Side-chain substitutions in a minibinder against a formylmethanofuran dehydrogenase subunit E domain

The chemical problem at this site is to cover a mixed surface, in which β-strands rich in nonpolar residues lie beside loops bearing both charged and aromatic groups. A binder must displace water from the nonpolar parts without leaving polar groups buried and unpaired. The target is a formylmethanofuran dehydrogenase subunit E domain-containing protein from Bacillota, and the binder is a 65-residue miniprotein with three helices.

Target sequence: MALVESLTIGTVLVSQELMGLVNYHGHLCPELAIGYRVSRIAMNSLHITRENSLDFIAGAANSSSAVDAIQYLTGCTIGKQNFFIEDVGKHVYFFVKKPLDAPNNKGLFIKMKTPVYYPRLTDCVMDQNVEINSLTREQILKYRAVIDQAIGKILHRADNSLFDIHFADFGKEFFYRDTRWFN

Starting binder: MTEKEEREKFLKKFGKILSKEVKKSPDNAFETFVKQYRYYGKKFGEEFALELFKIFLKIFFKLVD

Here is the predicted structure of the unmutated complex.
Amino acid sequence: MALVESLTIGTVLVSQELMGLVNYHGHLCPELAIGYRVSRIAMNSLHITRENSLDFIAGAANSSSAVDAIQYLTGCTIGKQNFFIEDVGKHVYFFVKKPLDAPNNKGLFIKMKTPVYYPRLTDCVMDQNVEINSLTREQILKYRAVIDQAIGKILHRADNSLFDIHFADFGKEFFYRDTRWFN
Amino acid sequence: MTEKEEREKFLKKFGKILSKEVKKSPDNAFETFVKQYRYYGKKFGEEFALELFKIFLKIFFKLVD
């Protein structure tokens, strides 16, 4: 039975796939949604599945919730030693099929080009005289509406509106120029 | 020079060379990396080749913006 179109989290409609990711991660947030989109782009572009994930390497330039999405969806994981994090605080991601020197091999870079800004709840309560437990129901609902709007933007904007997407092809003919760099 | 010393010497130089290539373009840097990965993977094994890949990602992620 397909339940995809009836699923919501807050005011956000979610697919069955996204709901599974949220259940794994524990909640839906903007960074998780970014990682979801990045994963779908890479899986579609490189034909990655959980069944063939050992054929691929993935990397992320941050340690945000996006890395949970990538590991869950693509099956490239730290535990399989085919997912690498080099945290420099950037929404930049890399995917490539192994072996890297196979003919006609394509590598994929994905960089988020227009960050979706959203305040954190703690930003709203960083006033010295406000305790987080004292927030009214209205303040909490307003905050969640802002977050849900940001998530909606991330889930529904076009790929090229959110990301710069770059490909590289390694084919057998890739250029060999000058090995003297290393002698 | 021992094989271990040769590997350490190469790793020191690899970061400098790759940084220059990333400044020229990400595609050039990626092609340079793949060439070195192939050559030194055959020479020193897959674990060493993955060390090159980690260096590549670190440099590339810092410089591509």
């Amino acid at each position: 039975m397909a339940l995809v179109e009836s699923l919501t989290i807050g005011t956000v409609l979610v697919s069955q796939e996204l709901m599974g990711l949220v259940n794994y991660h524990g909640h839906l947030c903007p960074e998780l949604a970014i990682g979801y989109r990045v994963s779908r782009i890479a899986m579609n572009s490189l034909h990655i599945t959980r069944e063939n994930s050992l054929d691929f390497i993935a990397g992320a330039a941050n340690s945000s919730s996006a890395v949970d999405a990538i590991q869950y969806l693509t099956g490239c994981t730290i535990g399989k030693q085919n997912f690498f994090i080099e945290d420099v605080g950037k929404h930049v991601y890399f995917f490539v099929k192994k072996p890297l020197d196979a003919p006609n091999n394509k590598g994929l870079f994905i960089k988020m080009k227009t960050p979706v800004y959203y305040p954190r709840l703690t930003d709203c309560v960083m006033d010295q005289n406000v305790e987080i437990n004292s927030l009214t129901r209205e303040q909490i609902l307003k905050y969640r509406a802002v977050i849900d709007q940001a998530i909606g933007k991330i889930l529904h904007r076009a790929d090229n509106s959110l990301f710069d997407i770059h490909f590289a092809d390694f084919g057998k003919e890739f250029f060999y120029r000058d090995t003297r760099w290393f002698n | 020079m021992t094989e271990k010393e040769e590997r350490e010497k190469f790793l020191k130089k690899f970061g400098k060379i790759l940084s220059k290539e990333v400044k020229k373009s990400p595609d050039n840097a990626f092609e340079t990396f793949v060439k070195q990965y192939r050559y030194y993977g055959k020479k020193f094994g897959e674990e060493f080749a993955l060390e090159l890949f980690k260096i590549f990602l670190k440099i590339f992620f810092k410089l591509v913006d």

All structures, and all verdicts on whether binding rises, falls or holds, come from computation and not from measurement. Each step alters the incumbent, the best design so far, and is compared with it. Substitutions always refer to the binder. The starting design, the first incumbent, has no reliably modelled position on the target.

Step 1. p.Asp27Glu is predicted to leave binding essentially unchanged. The substitution lengthens an acidic side chain in helix 2 by one methylene. Glu27 only grazes target His166, apparently too little to matter, and the starting design remains the incumbent.

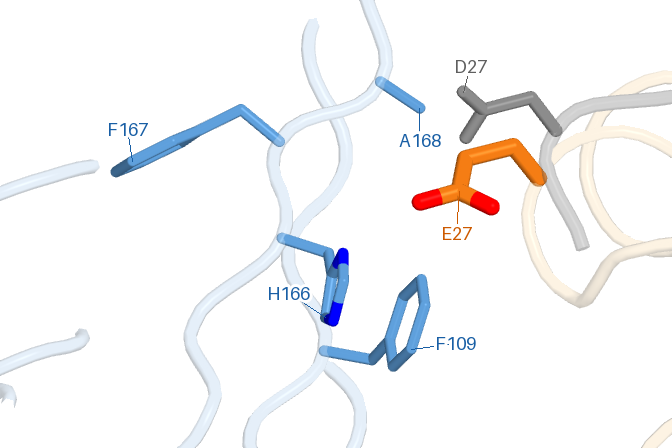
p.Asp27Glu near target Phe109, His166 and Ala168, with the old side chain in gray, the new one in orange and target residues in blue. Each close-up shows one of several predicted models, with close polar atoms joined by dashes; the discussion ignores those that don't recur across predictions.

Step 2. p.Phe60Tyr, in helix 3, is predicted to impair binding and is dropped. The added hydroxyl would be costly to bury without a partner, but neither design can be placed on the target with confidence, so contacts cannot confirm this explanation.

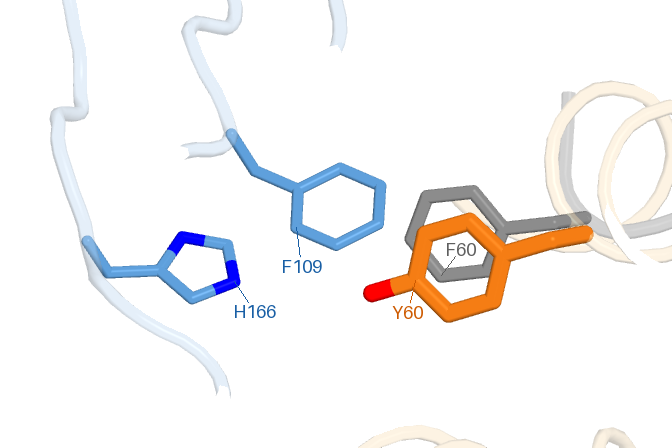
p.Phe60Tyr with target Phe109 and His166.

Step 3. For p.Phe14Tyr/p.Lys35Tyr, the prediction is impaired binding. Helix 1 gains a hydroxyl, while helix 2 trades a flexible cation for an aromatic ring. No dependable pose exists before or after, and the two effects cannot be separated. Neither substitution is kept.

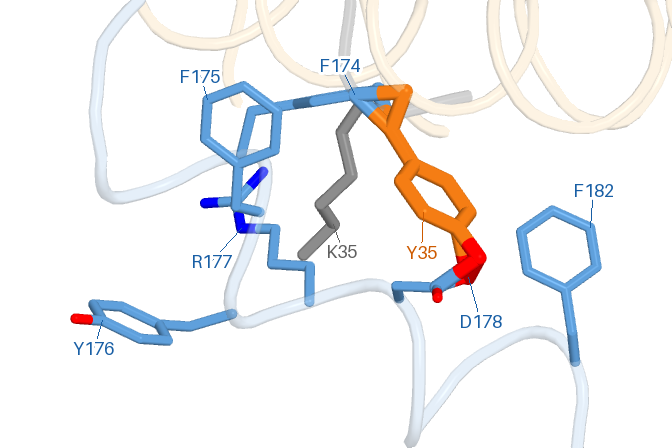
p.Lys35Tyr with target Phe174, Tyr176, Arg177 and Phe182.

Step 4. p.Phe56Gln is predicted to impair binding and is set aside. Replacing a ring with an amide removes nonpolar surface from helix 3, which could affect either the fold or the interface. The placement is still too uncertain to tell which.

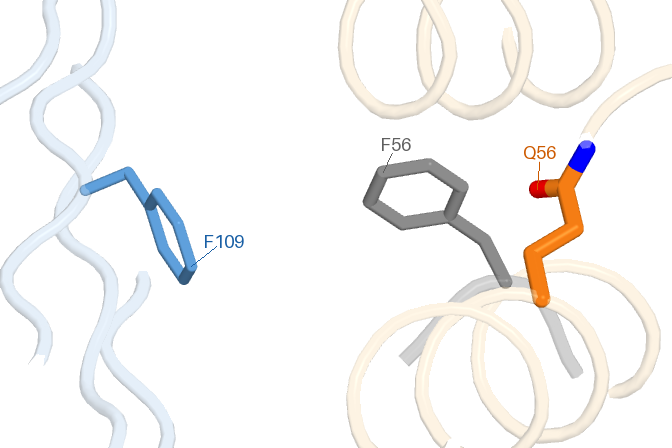
p.Phe56Gln with target Phe109.

Step 5. p.Asp27Glu/p.Val64Ile is predicted to improve binding, and the pair enters the incumbent. The binder now has a defined pose. Ile64, in the C-terminal tail, rests against target Phe109 and forms a main-chain hydrogen bond with target Lys90, whereas Glu27 makes no consistent contact. Since Glu27 alone was neutral in step 1, the gain appears to require the isoleucine, whose extra carbon may help seat the tail on nonpolar surface.

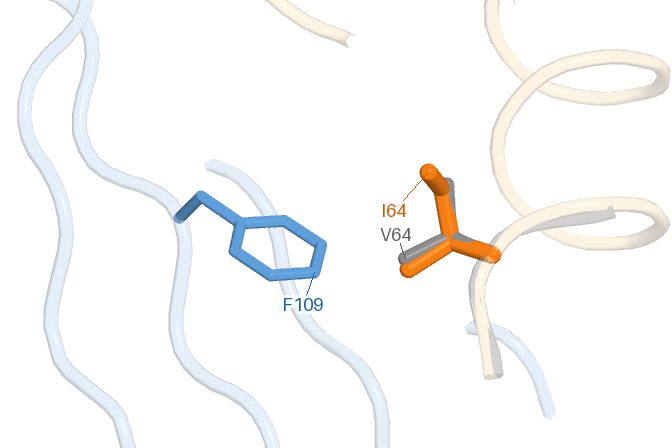
p.Val64Ile with target Phe109.

Step 6. With p.Phe61Asp, binding is predicted to be severely impaired. Phe61 of helix 3 covers target Gly59, Ala60, Ala61, Val92 and Phe94, and its main chain hydrogen-bonds to target Lys90. With aspartate, the defined pose is lost. The small target residues probably leave room for a broad ring, and a short carboxylate can neither fill that space nor shed its water cheaply. Phe61 stays.

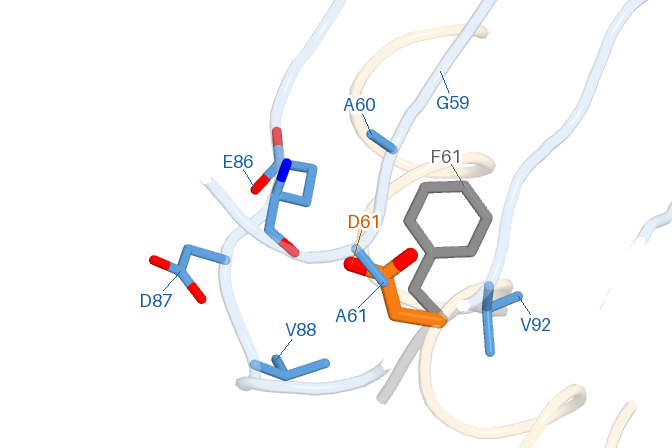
p.Phe61Asp, with the variant laid onto the earlier design's pose, beside target Gly59, Ala60, Ala61, Glu86 and Val92.

Step 7. p.Arg38His is predicted to improve binding greatly and is carried forward. Arg38 of helix 2 forms a salt bridge with target Asp101; His38 instead lies against Pro99 and Asn105 in the same target loop and hydrogen-bonds to Asn105.

The pose shifts as well. Binder Glu21 gains a salt bridge with target Arg180, and binder Phe30 leaves target Phe170 for Leu108 and Phe109. Binder Lys13 loses its hydrogen bond to the main chain of target Trp181, and binder Phe33 loses contact with target Leu100. The compact imidazole plausibly lets the whole helix settle better, outweighing the lost ion pair.

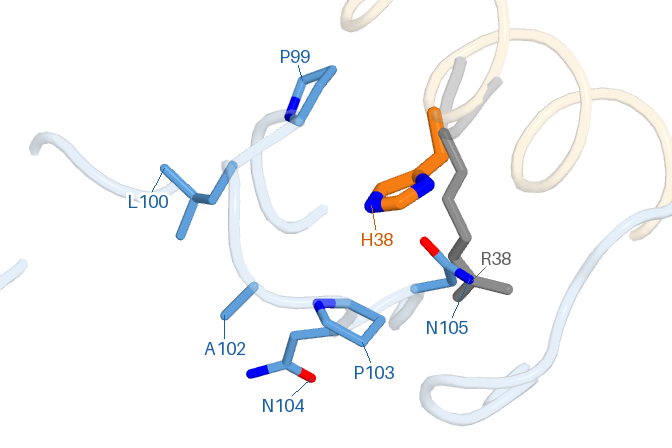
p.Arg38His, with the old binder laid onto the new pose, beside target Pro99, Leu100 and Asn105.

Step 8. A large impairment of binding is predicted for p.Lys35Ala. Lys35 of helix 2 lies against target Phe170, Phe174 and Tyr176, whereas alanine only brushes target Phe174, Arg177 and Thr179. The binder shifts: its Phe14 moves from target Trp181 to Phe182, and its Glu21 loses the salt bridge with target Arg180. New contacts elsewhere do not compensate. Lysine's long, amine-tipped chain probably suits these rings in a way a methyl group cannot, and it is retained.

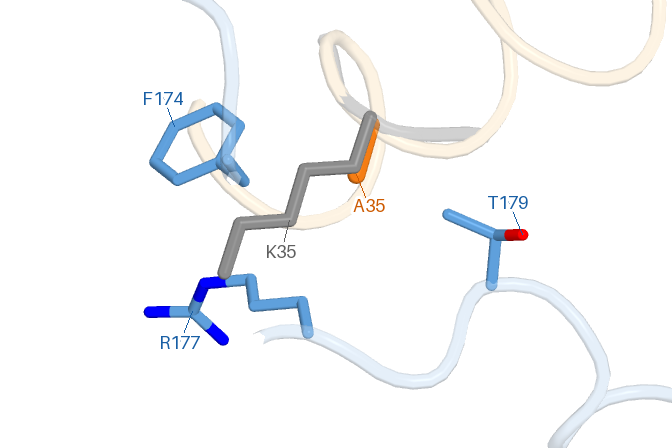
p.Lys35Ala, with the old binder laid onto the new pose, beside target Phe174, Arg177 and Thr179.

Step 9. p.Leu57Met is predicted to improve binding and joins the incumbent. Both side chains reach from helix 3 to target Glu86 and Phe94, but methionine exchanges contact with target Gly59 for contact with target Phe84. Binder Phe30 also gains target Val96, and binder Tyr39 gains target Arg177. An unbranched, flexible thioether may fit between the two aromatic rings more readily than leucine does.

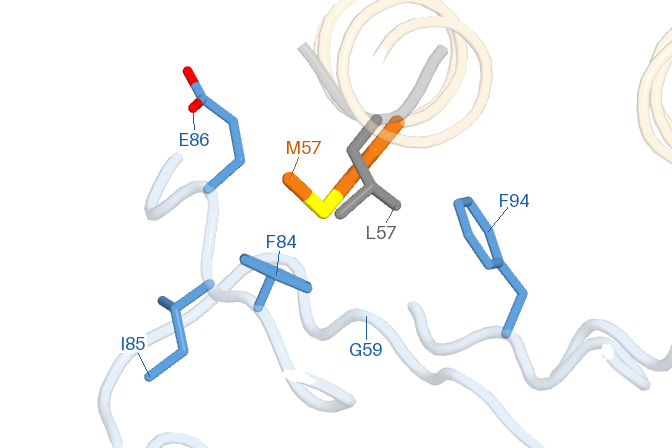
p.Leu57Met with target Gly59, Phe84, Glu86 and Phe94.

Step 10. p.Lys54Glu/p.Phe60Asn is predicted to impair binding severely and is rejected. In the incumbent, Lys54 leans on target Phe84, and Phe60 sits against target Val92, Phe94 and Phe109. The variant has no reliable pose. A small amide seems poorly suited to that nonpolar cluster, but the charge reversal at position 54 may also contribute.

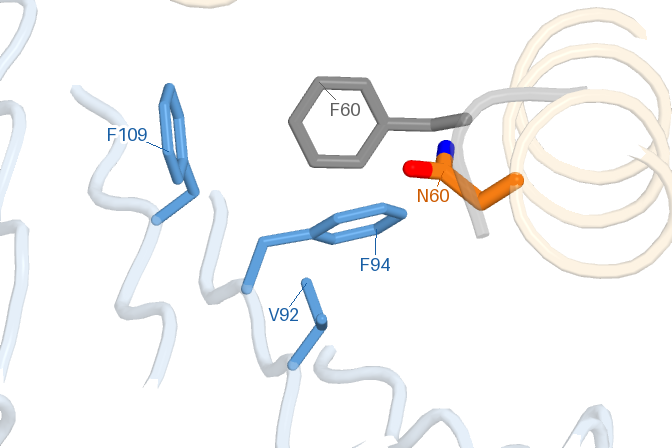
p.Phe60Asn, with the variant laid onto the earlier design's pose, beside target Val92, Phe94 and Phe109.

Step 11. Under p.Phe61Leu/p.Ile64Tyr, binding is predicted to be strongly impaired. Phe61 spans the target patch described in step 6, along with Glu86, while Ile64 now lies against target Val92 and Lys111. The variant can no longer be placed confidently. Leucine may underfill one site, or tyrosine may crowd the other; the pair does not distinguish these possibilities. Both are discarded.

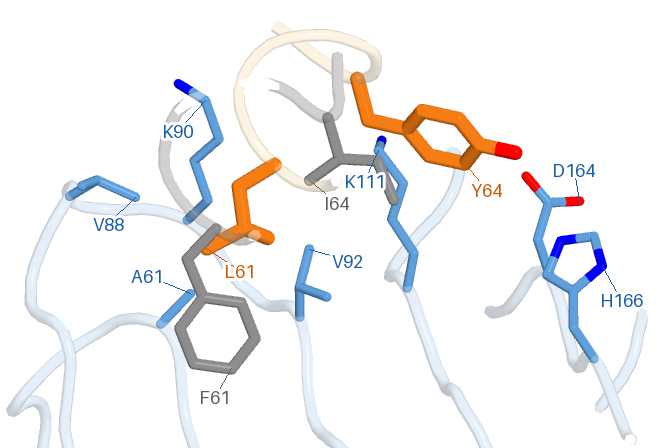
p.Phe61Leu/p.Ile64Tyr with target Ala61, Val88, Lys90, Val92 and Lys111.

Step 12. p.Glu21Pro/p.Lys54Pro is predicted to impair binding greatly, and the incumbent stands. The salt bridge from Glu21 of helix 1 to target Arg180 disappears, and Pro21 has no lasting contact. Pro54 still meets target Phe84, but the binder adopts a different pose. Proline lacks the amide hydrogen used in helical bonding, so either helix may be distorted, in addition to the loss of both charges.

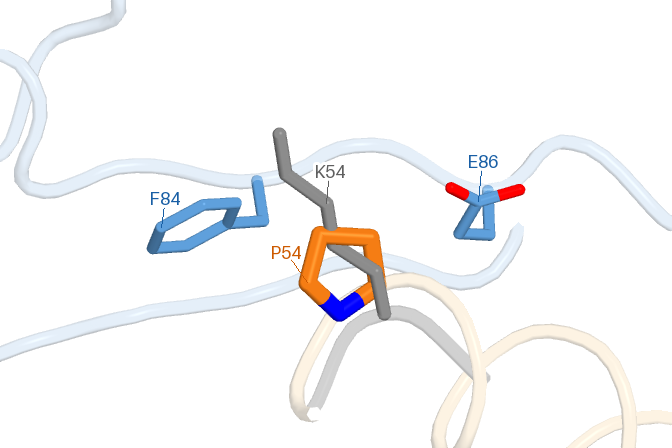
p.Lys54Pro with target Phe84 and Glu86.

Step 13. The prediction for p.Lys35Leu/p.Phe53Leu is sharply impaired binding. Phe53 of helix 3 contacts target Ile57, Ala58, Phe84 and Phe94, of which leucine retains only Ile57. At position 35, contact moves from target Phe170 to Phe174. Binder Glu27 and Tyr39 also lose target Phe109 and Arg177, respectively. Being hydrophobic may not be enough without the reach of the original side chains, although neither substitution can be blamed individually. Neither is adopted.

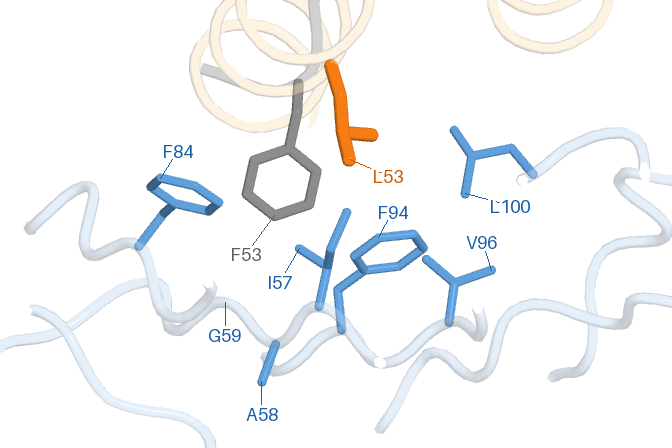
p.Phe53Leu with target Ile57, Ala58, Phe84 and Phe94.

Step 14. p.Glu27Lys is predicted to preserve binding at about the same level. Glu27 touches target Phe109 and His166; lysine keeps only His166, while binder Tyr37 picks up target Ile57. Together with step 1, this tolerance of charge reversal suggests that position 27 makes no decisive electrostatic contribution. The incumbent keeps Glu27.

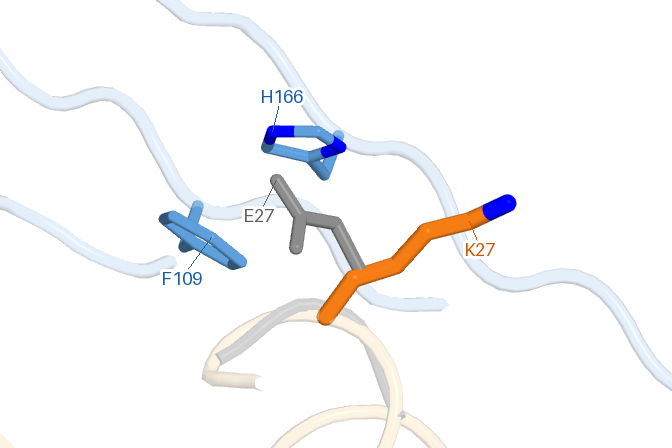
p.Glu27Lys with target Phe109 and His166.

Step 15. p.Phe56Pro is predicted to impair binding heavily and is not retained. Phe56 lies against target Phe94, whereas proline makes no persistent contact. Binder Phe53 loses target Ala58, and several helix 2 contacts are rearranged. Proline probably disturbs helix 3, but the impairment predicted for glutamine in step 4 suggests that the ring itself also matters.

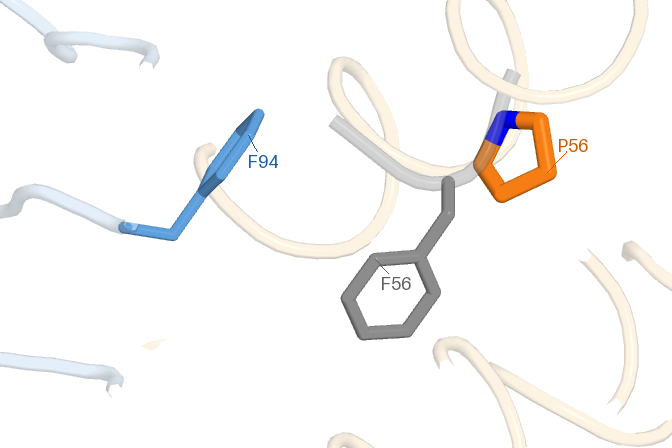
p.Phe56Pro with target Phe94.

Step 16. For p.Phe30His/p.Leu63Phe, binding is predicted to be greatly impaired. Phe30 of helix 2 nestles among target Phe94, Val96, Gly107, Leu108, Phe109 and Ala168. In the variant's altered pose, His30 instead hydrogen-bonds to the main chain of target Phe170 and meets target Gly171, Phe174 and Phe175. Position 63 touches the target only lightly with either side chain. A polar ring being unsuited to the nonpolar site is the likelier cause, though it is not tested alone. The pair is dropped.

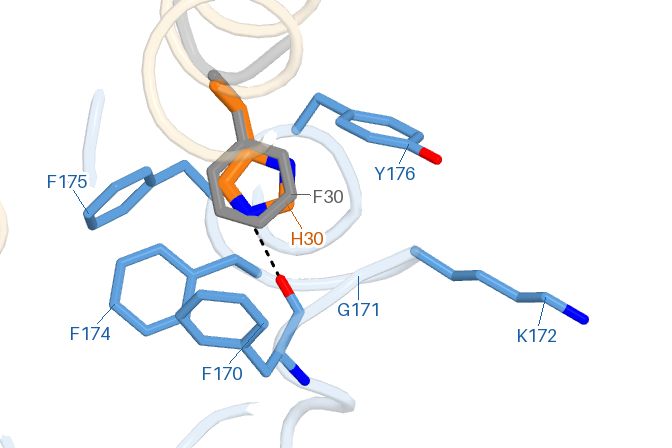
p.Phe30His, with the old binder laid onto the new pose, beside target Phe170, Gly171, Phe174 and Phe175.

Step 17. p.Lys54Pro on its own is predicted to impair binding severely and is rejected. Where lysine rests on target Phe84, proline only skims Phe84 and Glu86. Farther away, binder Glu31 loses its hydrogen bond to target His166, and binder Glu27 loses target Phe109. A distorted helix 3 could explain these distant effects. This substitution is thus sufficient for a loss like that in step 12, leaving the cost of Pro21 unresolved.

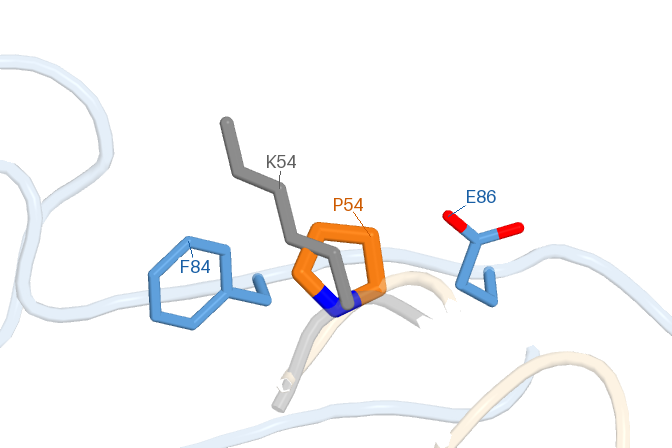
p.Lys54Pro with target Phe84 and Glu86.

The best design overall is the incumbent from step 9, p.Asp27Glu/p.Arg38His/p.Leu57Met/p.Val64Ile. It is predicted to bind far better than the starting design, and its interface is modelled with confidence.

Final binder: MTEKEEREKFLKKFGKILSKEVKKSPENAFETFVKQYHYYGKKFGEEFALELFKIFMKIFFKLID

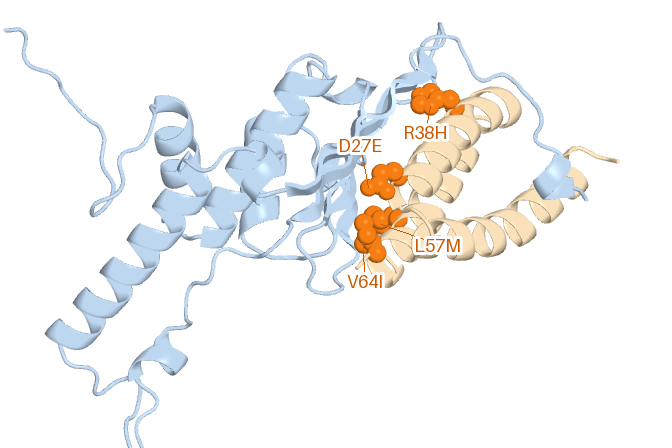
The final complex, with the target in pale blue, the binder in pale orange and side chains that differ from the start as orange spheres.

The predictions favor broad nonpolar coverage of the target strands around Phe84, Val92, Phe94 and Phe109. Binder phenylalanines 30, 53, 56, 60 and 61 supply it, together with a flexible methionine at 57 and isoleucine at 64. The evidence is most direct for positions 56, 57, 60 and 61, each of which was varied alone. The binder's C-terminal main chain adds hydrogen bonds to target Lys90 and Lys111.

Around this core, the predictions favor a compact, hydrogen-bonding histidine at binder position 38, which in the final model contacts target Pro99 and Asn105 and bonds to the main chain of target Lys97. Lysine is preferred at 35, against target Phe170, and at 54, against target Phe84, while position 27 tolerates either charge. Helix 1 covers target Trp181 and Phe182, and binder Glu6, Glu21 and Glu46 pair with target Arg177, Arg180 and Lys98, although these salt bridges are not tested individually.

The changes to avoid, on these predictions, are polar or smaller replacements for the core phenylalanines, shortening of Lys35, and proline within helix 3.